Scientist: The surface our antibody Fv covers lies on an Ig-like C2-type domain of human palladin. It is a patch of loops, strands and a little helix, rich in acidic side chains.

The target sequence is: PRFIQKLRSQEVAEGSRVYLECRVTGNPTPRVRWFCEGKELHNTPDIQIHCEGGDLHTLIIAEAFEDDTGRYTCLATNPSGSDTTSAEVF

The starting Fv is: VH: QVQLVQSGAEVKKPGASVKVSCKAFGYTFTESFIHWVRQAPGQGLEWVGWINPKRGGTKYAQKFQGRVTMTRDTSISTAYMELSRLRSDDTAVYYCARRGTFGGNILFAVWGQGTMVTVSS VL: DIQMTQSPSSVSASVGDRVTIACRASQDIRNFLNWYQQRPGKAPQLLIYAANRLQSGVPSRFSGSGSGTDFTLTINSLQPEDFATYYCQQDFSNPWTFGGGTKLEIK

Co-folded model of the target and the binder:
């Protein structure tokens, strides 16, 4: 897998939206996993993880709490290998 | 199930202060911001501000900066909005509202029943 | 601040009619547009979020469309309970702002 659009670091005010997106390609289509400060993130009412068109992956937090700051990582894997992209949310 | 219940109607004189309460039921109070929205009689909706109930952070619309204070008591799952130096044009129904958790939208899916605040001499 | 302009400010219609209500944003807000219904004496209720997604429990005769700056709410086959005031609201950028409202009245 290879990230053709990497995550970008962003400054987010309390109560504002965190919107992280990246694009990854690969054959077979890669699976992605998201992490913050090394802890894996999952879909919850407050964290929405989406994939569109097979290559666009997004993570959204609608109302940022102070605890949402940190280093976010998107890990893509398939049988051929893996790739990552990371960004700071501060 | 998820519900916000507000304190009763208030009648105040100009120059006074009012404190409206909003008690949360059916969810973990600290997991979502409480927003306040008001509506003058016959008028539209106006966002007043929010409180982050976890740590108490607040943000107010510019129009209310310096006159509004939002607080909360996490032990009773209750948010408060206090508006000081009341004027007659502060007469309105004051709503508390909570964001829904649908995608990344800040949409107000849960509303309190509203508190009428009347400011008259 | 993002200004939200609704039109018309009021509309008269009959049960069974199809009504459209417009909402225009002062800047591109992508799909960050929500619609609310407010019956007299009641708190607003969410109808549509993300421009075109129906809130749970909302009848399918309601629909939303648009993106960017121009949005519409459509009510097909009006029912008596639909006579209310409708508000759009943007959640693209704080402060969260509302349109001025459209009052839907029985003809």
């Amino acid at each position: 897998p290879r990230f053709i659009q990497k995550l970008r670091s962003q400054e987010v005010a309390e109560g504002s939206r965190v919107y992280l997106e990246c694009r990854v390609t690969g054959n077979p289509t890669p699976r992605v996993r998201w992490f913050c400060e090394g802890k894996e993130l999952h879909n919850t009412p407050d964290i929405q993880i989406h994939c569109e068109g097979g290559d666009l992956h997004t993570l959204i937090i609608a109302e940022a709490f102070e605890d949402d700051t940190g280093r976010y990582t998107c890990l893509a894997t398939n049988p051929s290998g893996s790739d990552t992209t990371s960004a700071e949310v501060f | 199930q998820v519900q916000l219940v507000q304190s009763g109607a208030e009648v105040k004189k100009p120059g006074a202060s009012v404190k409206v309460s909003c008690k949360a039921f059916g969810y973990t109070f600290t997991e979502s911001f409480i927003h306040w929205v008001r509506q003058a009689p016959g008028q539209g909706l106006e966002w007043v501000g929010w409180i982050n109930p976890k740590r108490g952070g607040t943000k107010y619309a510019q129009k209310f900066q310096g006159r509004v204070t939002m607080t909360r008591d996490t032990s009773i799952s209750t948010a408060y909005m206090e508006l000081s130096r009341l004027r007659s044009d502060d007469t309105a129904v004051y709503y508390c509202a909570r964001r829904g958790t649908f995608g990344g939208n800040i949409l107000f899916a849960v509303w309190g029943q509203g508190t009428m605040v009347t400011v008259s001499s | 601040d993002i200004q939200m302009t609704q039109s018309p400010s009021s509309v008269s219609a009959s049960v069974g009619d199809r009504v459209t209500i417009a909402c225009r944003a002062s800047q591109d807000i992508r799909n960050f547009l929500n619609w609310y219904q407010q019956r007299p004496g009641k708190a607003p209720q969410l109808l549509i979020y993300a421009a075109n997604r129906l809130q749970s429990g909302v009848p399918s005769r309601f629909s939303g469309s648009g993106s960017g700056t121009d949005f519409t709410l459509t009510i097909n086959s009006l029912q008596p309970e639909d006579f209310a005031t409708y508000y759009c609201q943007q959640d693209f950028s704080n402060p969260w702002t509302f349109g001025g409202g459209t009052k839907l009245e029985i003809k």

How do they meet?

Colleague: I'll prefix binder residues with H: or L: for the heavy or light chain and leave target residues bare, numbering sequentially along each chain. The heavy chain covers Glu14, Gly15 and much of the stretch from Ala62 to Asp67, while the light chain meets Arg17. All the structures and outcomes here are computed from models of the interface, not measured. Each step mutates the parent sequence, meaning the best design so far.

Scientist: Does H:Trp50 to Arg weaken or strengthen binding to the target?

Colleague: It weakens predicted binding, so the parent sequence stays. The tryptophan, in CDR-H2, rests against Glu14 and Gly15. Arginine might seem a good partner for a glutamate, but the variant has no reliable pose. A broad ring probably suits this loop better than a flexible, charged chain.

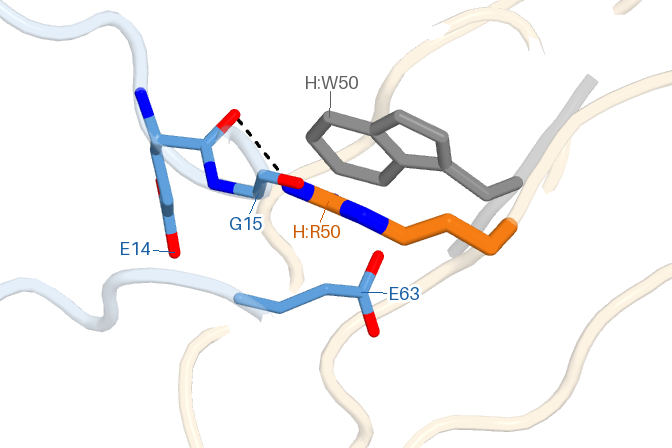
H:Trp50 to Arg beside Glu14, Gly15 and Glu63, with the old side chain gray, the new one orange and target residues blue. Each close-up shows one of several predicted models, with close polar atoms joined by dashes; the discussion ignores those that don't recur across predictions.

Scientist: How would you characterise the impact of L:Phe32 to Ser on the bound state?

Colleague: The modelled bound state is greatly destabilised. This CDR-L1 phenylalanine lies against Arg17, and with serine the binder cannot be placed confidently. Serine is presumably too small to replace the surface that the phenyl ring offers the arginine.

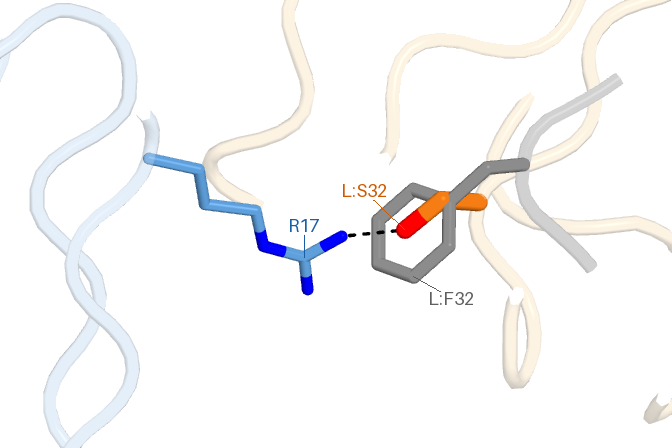
L:Phe32 to Ser, shown with the target's Arg17.

Scientist: Tell me whether the L:Asp91 to Asn variant gains or loses affinity.

Colleague: It is predicted to lose a great deal. The aspartate, in CDR-L3, makes a salt bridge and a backbone hydrogen bond with Arg17. Asparagine has nearly the same shape but is neutral, and it yields no dependable pose, which suggests that the charge matters.

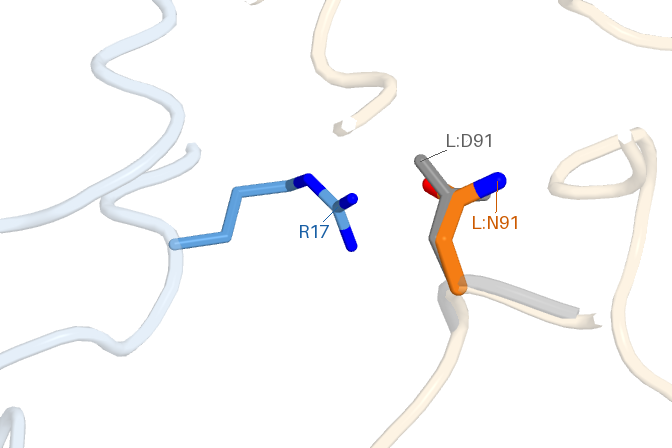
L:Asp91 to Asn near Arg17, with the variant laid onto the parent's pose.

Scientist: Would the Fv bind better or worse after H:Phe33 to Gln?

Colleague: Far worse, in the prediction. This CDR-H1 ring touches Glu14, Gly15, Glu63 and Phe65, spanning two target loops. The glutamine variant's pose is uncertain, but I infer that a flexible amide cannot fill that space as the ring does.

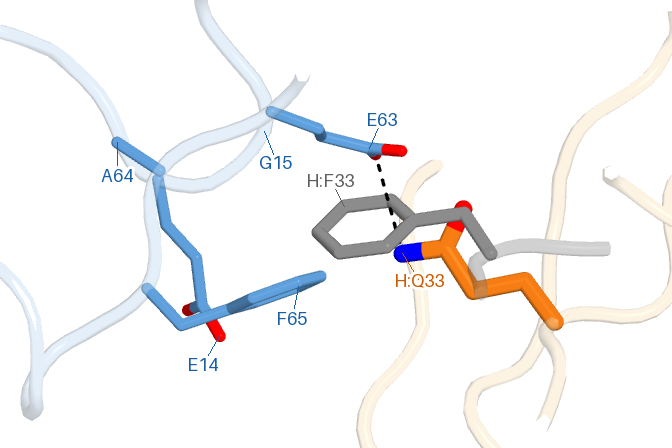
H:Phe33 to Gln among Glu14, Gly15, Glu63, Ala64 and Phe65.

Scientist: Does H:Arg55 to His weaken or strengthen binding?

Colleague: It is expected to weaken it, so the starting design remains the parent sequence. From CDR-H2, the arginine forms salt bridges with Glu66 and Asp67. Histidine gives no trustworthy pose; being shorter and mostly neutral, it is probably a poor partner for that acidic pair.

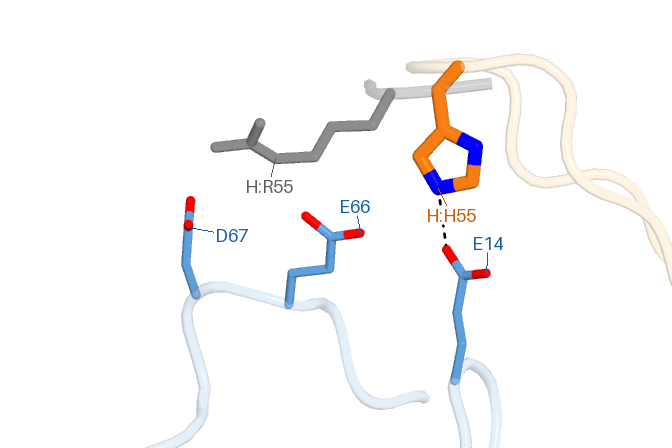
H:Arg55 to His, with Glu14, Glu66 and Asp67.

Scientist: What does H:Thr101 to His do to the bound state?

Colleague: It greatly stabilises it in the model, and this variant becomes the parent sequence. The threonine, in CDR-H3, only grazes Pro45, whereas histidine sits against Ala62 and Glu63 and hydrogen bonds to Glu63. A polar ring can supply packing and a hydrogen bond together, which may explain the gain.

The pose also shifts. H:Ser32 gains a hydrogen bond to Glu63, and H:Arg99 gains one to the Gly15 backbone while approaching the like-charged Arg17. Meanwhile H:His35 loses its bond to Glu63, H:Phe33 its packing there, and H:Trp50 its contact with Gly15. The benefit may therefore belong to the whole rearrangement.

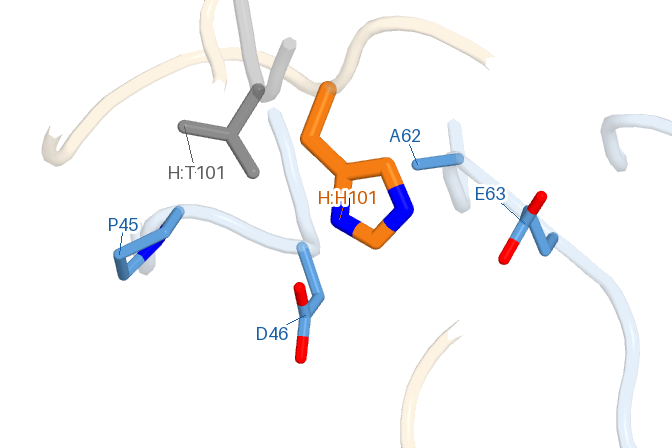
H:Thr101 to His, with Pro45, Asp46, Ala62 and Glu63.

Scientist: Does the H:Arg99 to Gln variant gain or lose affinity?

Colleague: It loses heavily, by prediction. This CDR-H3 arginine bonds to the Gly15 backbone and lies against Arg17 and Glu63. Glutamine would remove the positive charge beside Arg17, yet no convincing pose emerges. The arginine's reach and contacts apparently outweigh any repulsion.

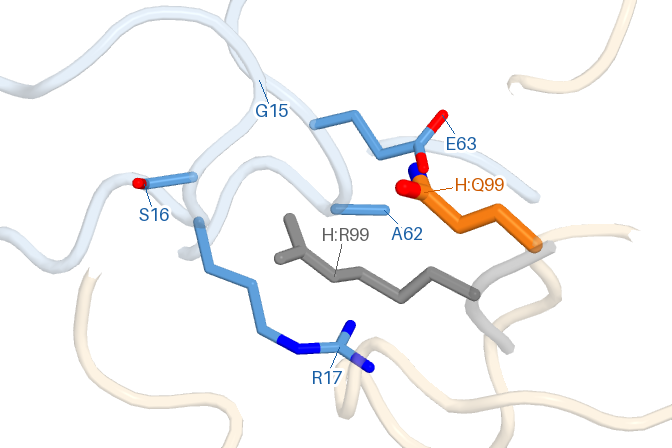
H:Arg99 to Gln laid onto the parent's pose, with Gly15, Ser16, Arg17, Ala62 and Glu63.

Scientist: Would binding be better or worse after H:Arg55 to Lys?

Colleague: Neither; it is predicted to be similar, and the parent sequence keeps arginine. In the current pose arginine touches Glu66 and forms a salt bridge with it, and lysine preserves the bridge. Taken with the histidine result, this suggests that a long, positive side chain is what counts.

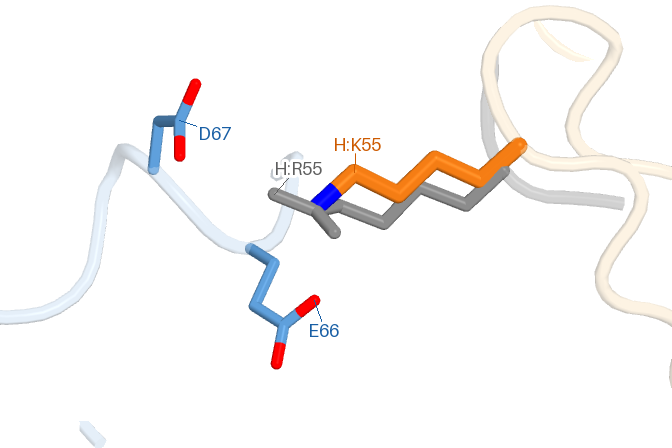
H:Arg55 to Lys beside Glu66 and Asp67.

Scientist: Does L:Phe32 to Tyr weaken or strengthen binding?

Colleague: It sharply weakens computed binding. Phenylalanine now contacts both Arg17 and Ile60, while tyrosine keeps only Arg17. The pose shifts, restoring some starting contacts but breaking the hydrogen bonds from H:Ser32 and H:Phe33 to Glu63 and from H:Arg99 to Gly15. Since serine also does badly, the site seems to need a ring without the added hydroxyl.

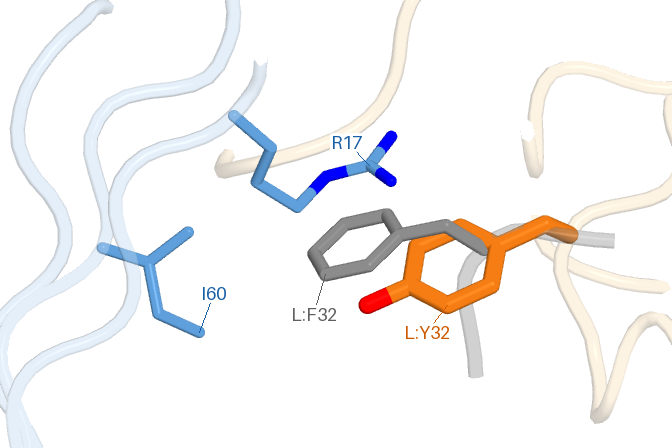
L:Phe32 to Tyr, with Arg17 and Ile60.

Scientist: How does H:Glu31 to Met affect the bound state?

Colleague: The modelled bound state is essentially unaltered, and the mutation is not carried forward. Either residue at this CDR-H1 position only brushes Glu63 and Phe65, so exchanging an acid for a hydrophobic chain adds no real contact.

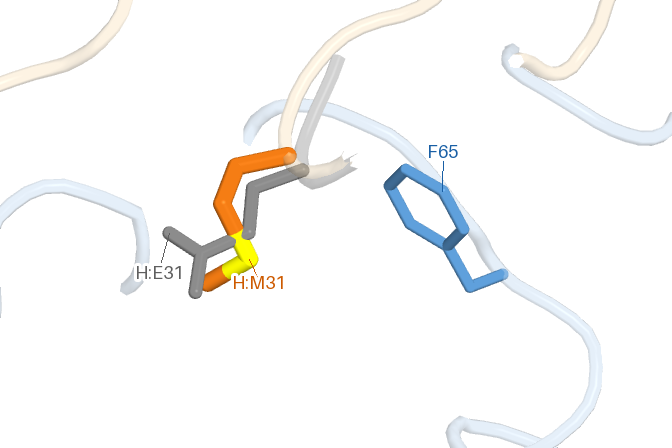
H:Glu31 to Met near the target's Phe65.

Scientist: Tell me whether H:Phe33 to Ala gains or loses affinity.

Colleague: Predicted affinity falls steeply. In the parent sequence this residue lies against Glu14, Gly15 and Phe65 and makes a backbone hydrogen bond with Glu63. Alanine, like glutamine, leaves the pose unresolved. With both a small nonpolar and a longer polar replacement faring poorly, the ring's bulk looks important.

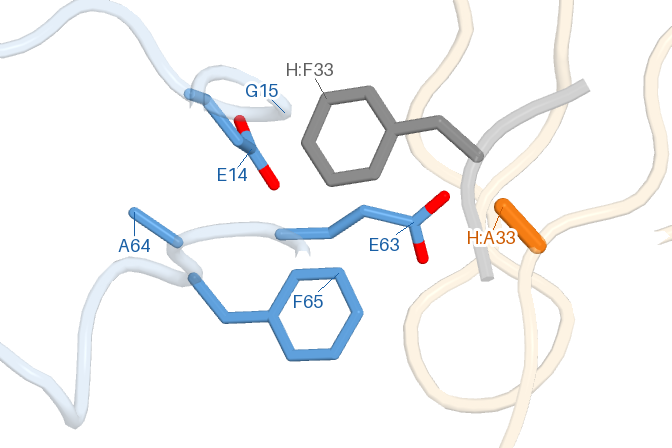
H:Phe33 to Ala among Glu14, Gly15, Glu63, Ala64 and Phe65.

Scientist: Would the Fv bind better or worse after L:Arg30 to Ile?

Colleague: Much worse, according to the model. This CDR-L1 arginine rests on Tyr19, hydrogen bonds to it and forms a salt bridge with Glu21. The variant has no reliable placement, plausibly because a short, branched hydrocarbon can make neither polar interaction.

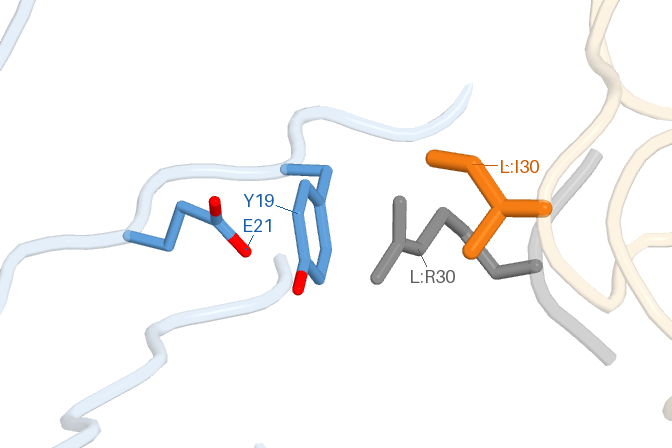
L:Arg30 to Ile laid onto the parent's pose, with Tyr19 and Glu21.

Scientist: Does H:Glu31 to Asn weaken or strengthen binding?

Colleague: It strengthens predicted binding and joins H:His101 in the parent sequence. Asparagine skims Glu63 and Phe65 just as glutamate does, so the contacts don't explain the gain. Removing a negative charge near an acidic surface cannot be the whole story, because methionine does that too without benefit.

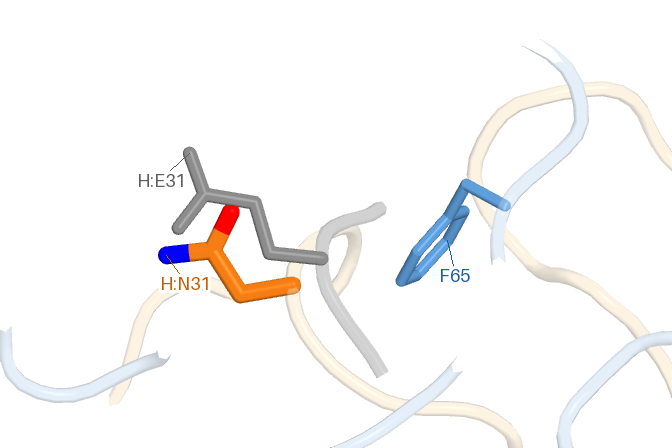
H:Glu31 to Asn near the target's Phe65.

Scientist: How would you characterise the impact of H:Gly103 to Glu?

Colleague: The computed bound state is strongly destabilised. This CDR-H3 glycine hardly meets Pro45, and glutamate finds no lasting contact. Nearby, H:Gly100 loses its backbone hydrogen bond with Arg17, and H:His101 loses a bond to Asp46 and its packing against Ala62. New bonds from H:Arg99 to the Ala62 backbone and L:Asn94 to the Gly15 backbone don't compensate. Perhaps the loop needs glycine's flexibility, or the acidic surface repels the added charge.

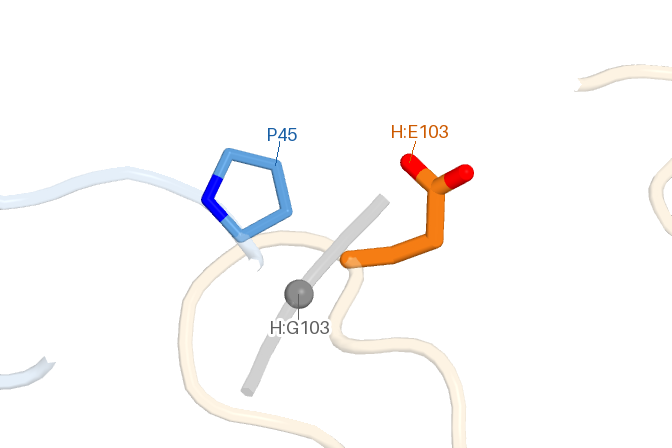
H:Gly103 to Glu, shown with Pro45.

Scientist: Does the H:Ser32 to Phe variant gain or lose affinity?

Colleague: This step brings a large predicted loss. The CDR-H1 serine hydrogen bonds to Glu63, while phenylalanine leans on Pro45 instead. H:Phe33 loses its backbone bond with Glu63, and H:Arg99 its Gly15 bond and Arg17 packing. Other contacts appear, including a salt bridge from H:Lys54 to Asp67, but the bulky ring seems to disrupt a more valuable network.

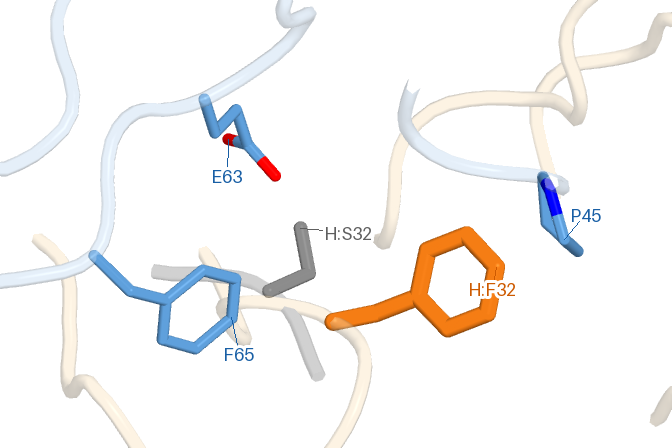
H:Ser32 to Phe, with Pro45, Glu63 and Phe65.

Scientist: Would binding be better or worse after H:Lys54 to Val?

Colleague: Neither; it is expected to be similar, and lysine stays. Both residues at this CDR-H2 position lie against Phe65, so in this pose lysine probably contributes through its hydrocarbon portion more than its charge.

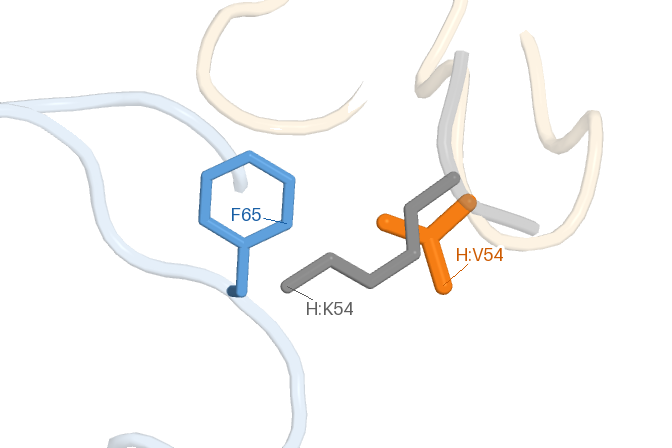
H:Lys54 to Val beside Phe65.

Scientist: Does L:Asn94 to Ser weaken or strengthen binding?

Colleague: It weakens it in the model. This CDR-L3 asparagine hydrogen bonds to the Glu14 backbone and has a backbone bond with Ser16. Serine keeps only the latter, probably because it is too short to reach Glu14. A new bond from H:Arg99 to the Ala62 backbone doesn't make up the difference.

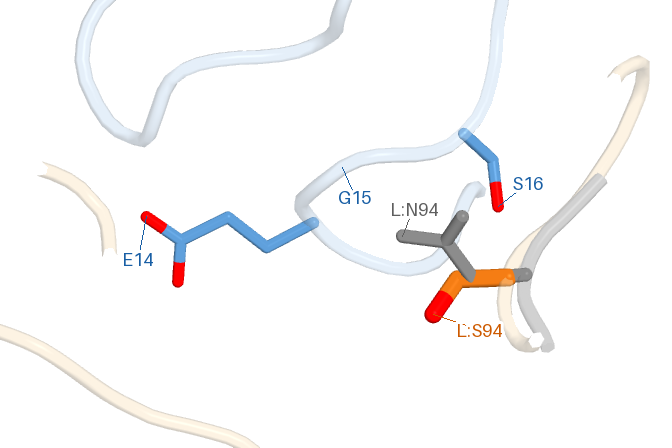
L:Asn94 to Ser, with Glu14, Gly15 and Ser16.

Scientist: What is the impact of L:Ser93 to Met on the bound state?

Colleague: It is predicted to be about unaltered, so the parent sequence keeps serine. Both residues make only glancing contact with Ser16, suggesting that this CDR-L3 side chain contributes little.

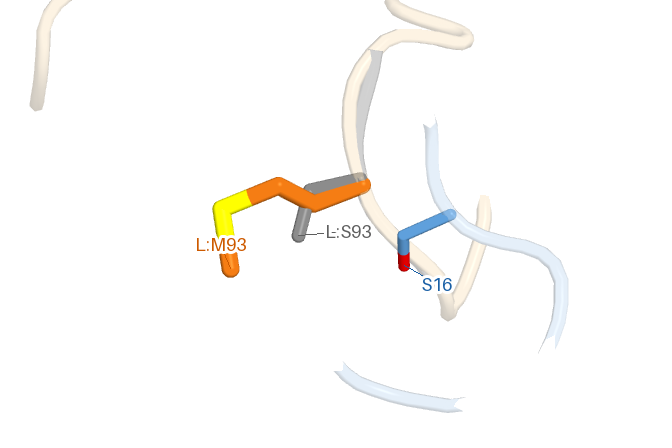
L:Ser93 to Met near the target's Ser16.

Scientist: Which design comes out best overall?

Colleague: The one carrying H:Thr101 to His and H:Glu31 to Asn. Its predicted binding is far better than the starting design's, and its interface is modelled with confidence.

Its sequence is: VH: QVQLVQSGAEVKKPGASVKVSCKAFGYTFTNSFIHWVRQAPGQGLEWVGWINPKRGGTKYAQKFQGRVTMTRDTSISTAYMELSRLRSDDTAVYYCARRGHFGGNILFAVWGQGTMVTVSS VL: DIQMTQSPSSVSASVGDRVTIACRASQDIRNFLNWYQQRPGKAPQLLIYAANRLQSGVPSRFSGSGSGTDFTLTINSLQPEDFATYYCQQDFSNPWTFGGGTKLEIK

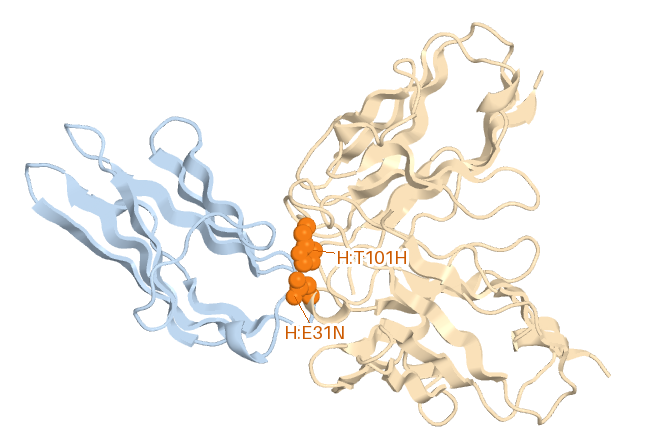
The whole final complex, with the target pale blue, the binder pale orange and side chains that differ from the start as orange spheres.

Scientist: So what does this target want from a binder?

Colleague: The predictions favor hydrogen bond partners around Glu63, with a small hydroxyl at H:Ser32 and a polar ring at H:His101, which also bonds to Asp46. Along the loop holding Glu14 and Gly15, they favor broad rings at H:Phe33 and H:Trp50, with H:Arg99 and L:Asn94 reaching the target's backbone. Near Glu66, H:Arg55 needs length and positive charge, which lysine also supplies. H:Asn31 is preferred for reasons that remain unclear.

Arg17 is best met by the negative charge of L:Asp91 and the plain phenyl ring of L:Phe32, with L:Arg30 against Tyr19. In the final model H:Phe102 also covers Pro45 through Gln48, Ile60 and Ala62, and L:Phe92 lies against Arg17 and Tyr19, though no step tests either.

The predictions tolerate valine in place of H:Lys54 and methionine in place of L:Ser93. They argue against replacing the tested rings, neutralising the residues that pair with target charges, adding a hydroxyl to L:Phe32, or putting bulk at H:Ser32 or an acid at H:Gly103.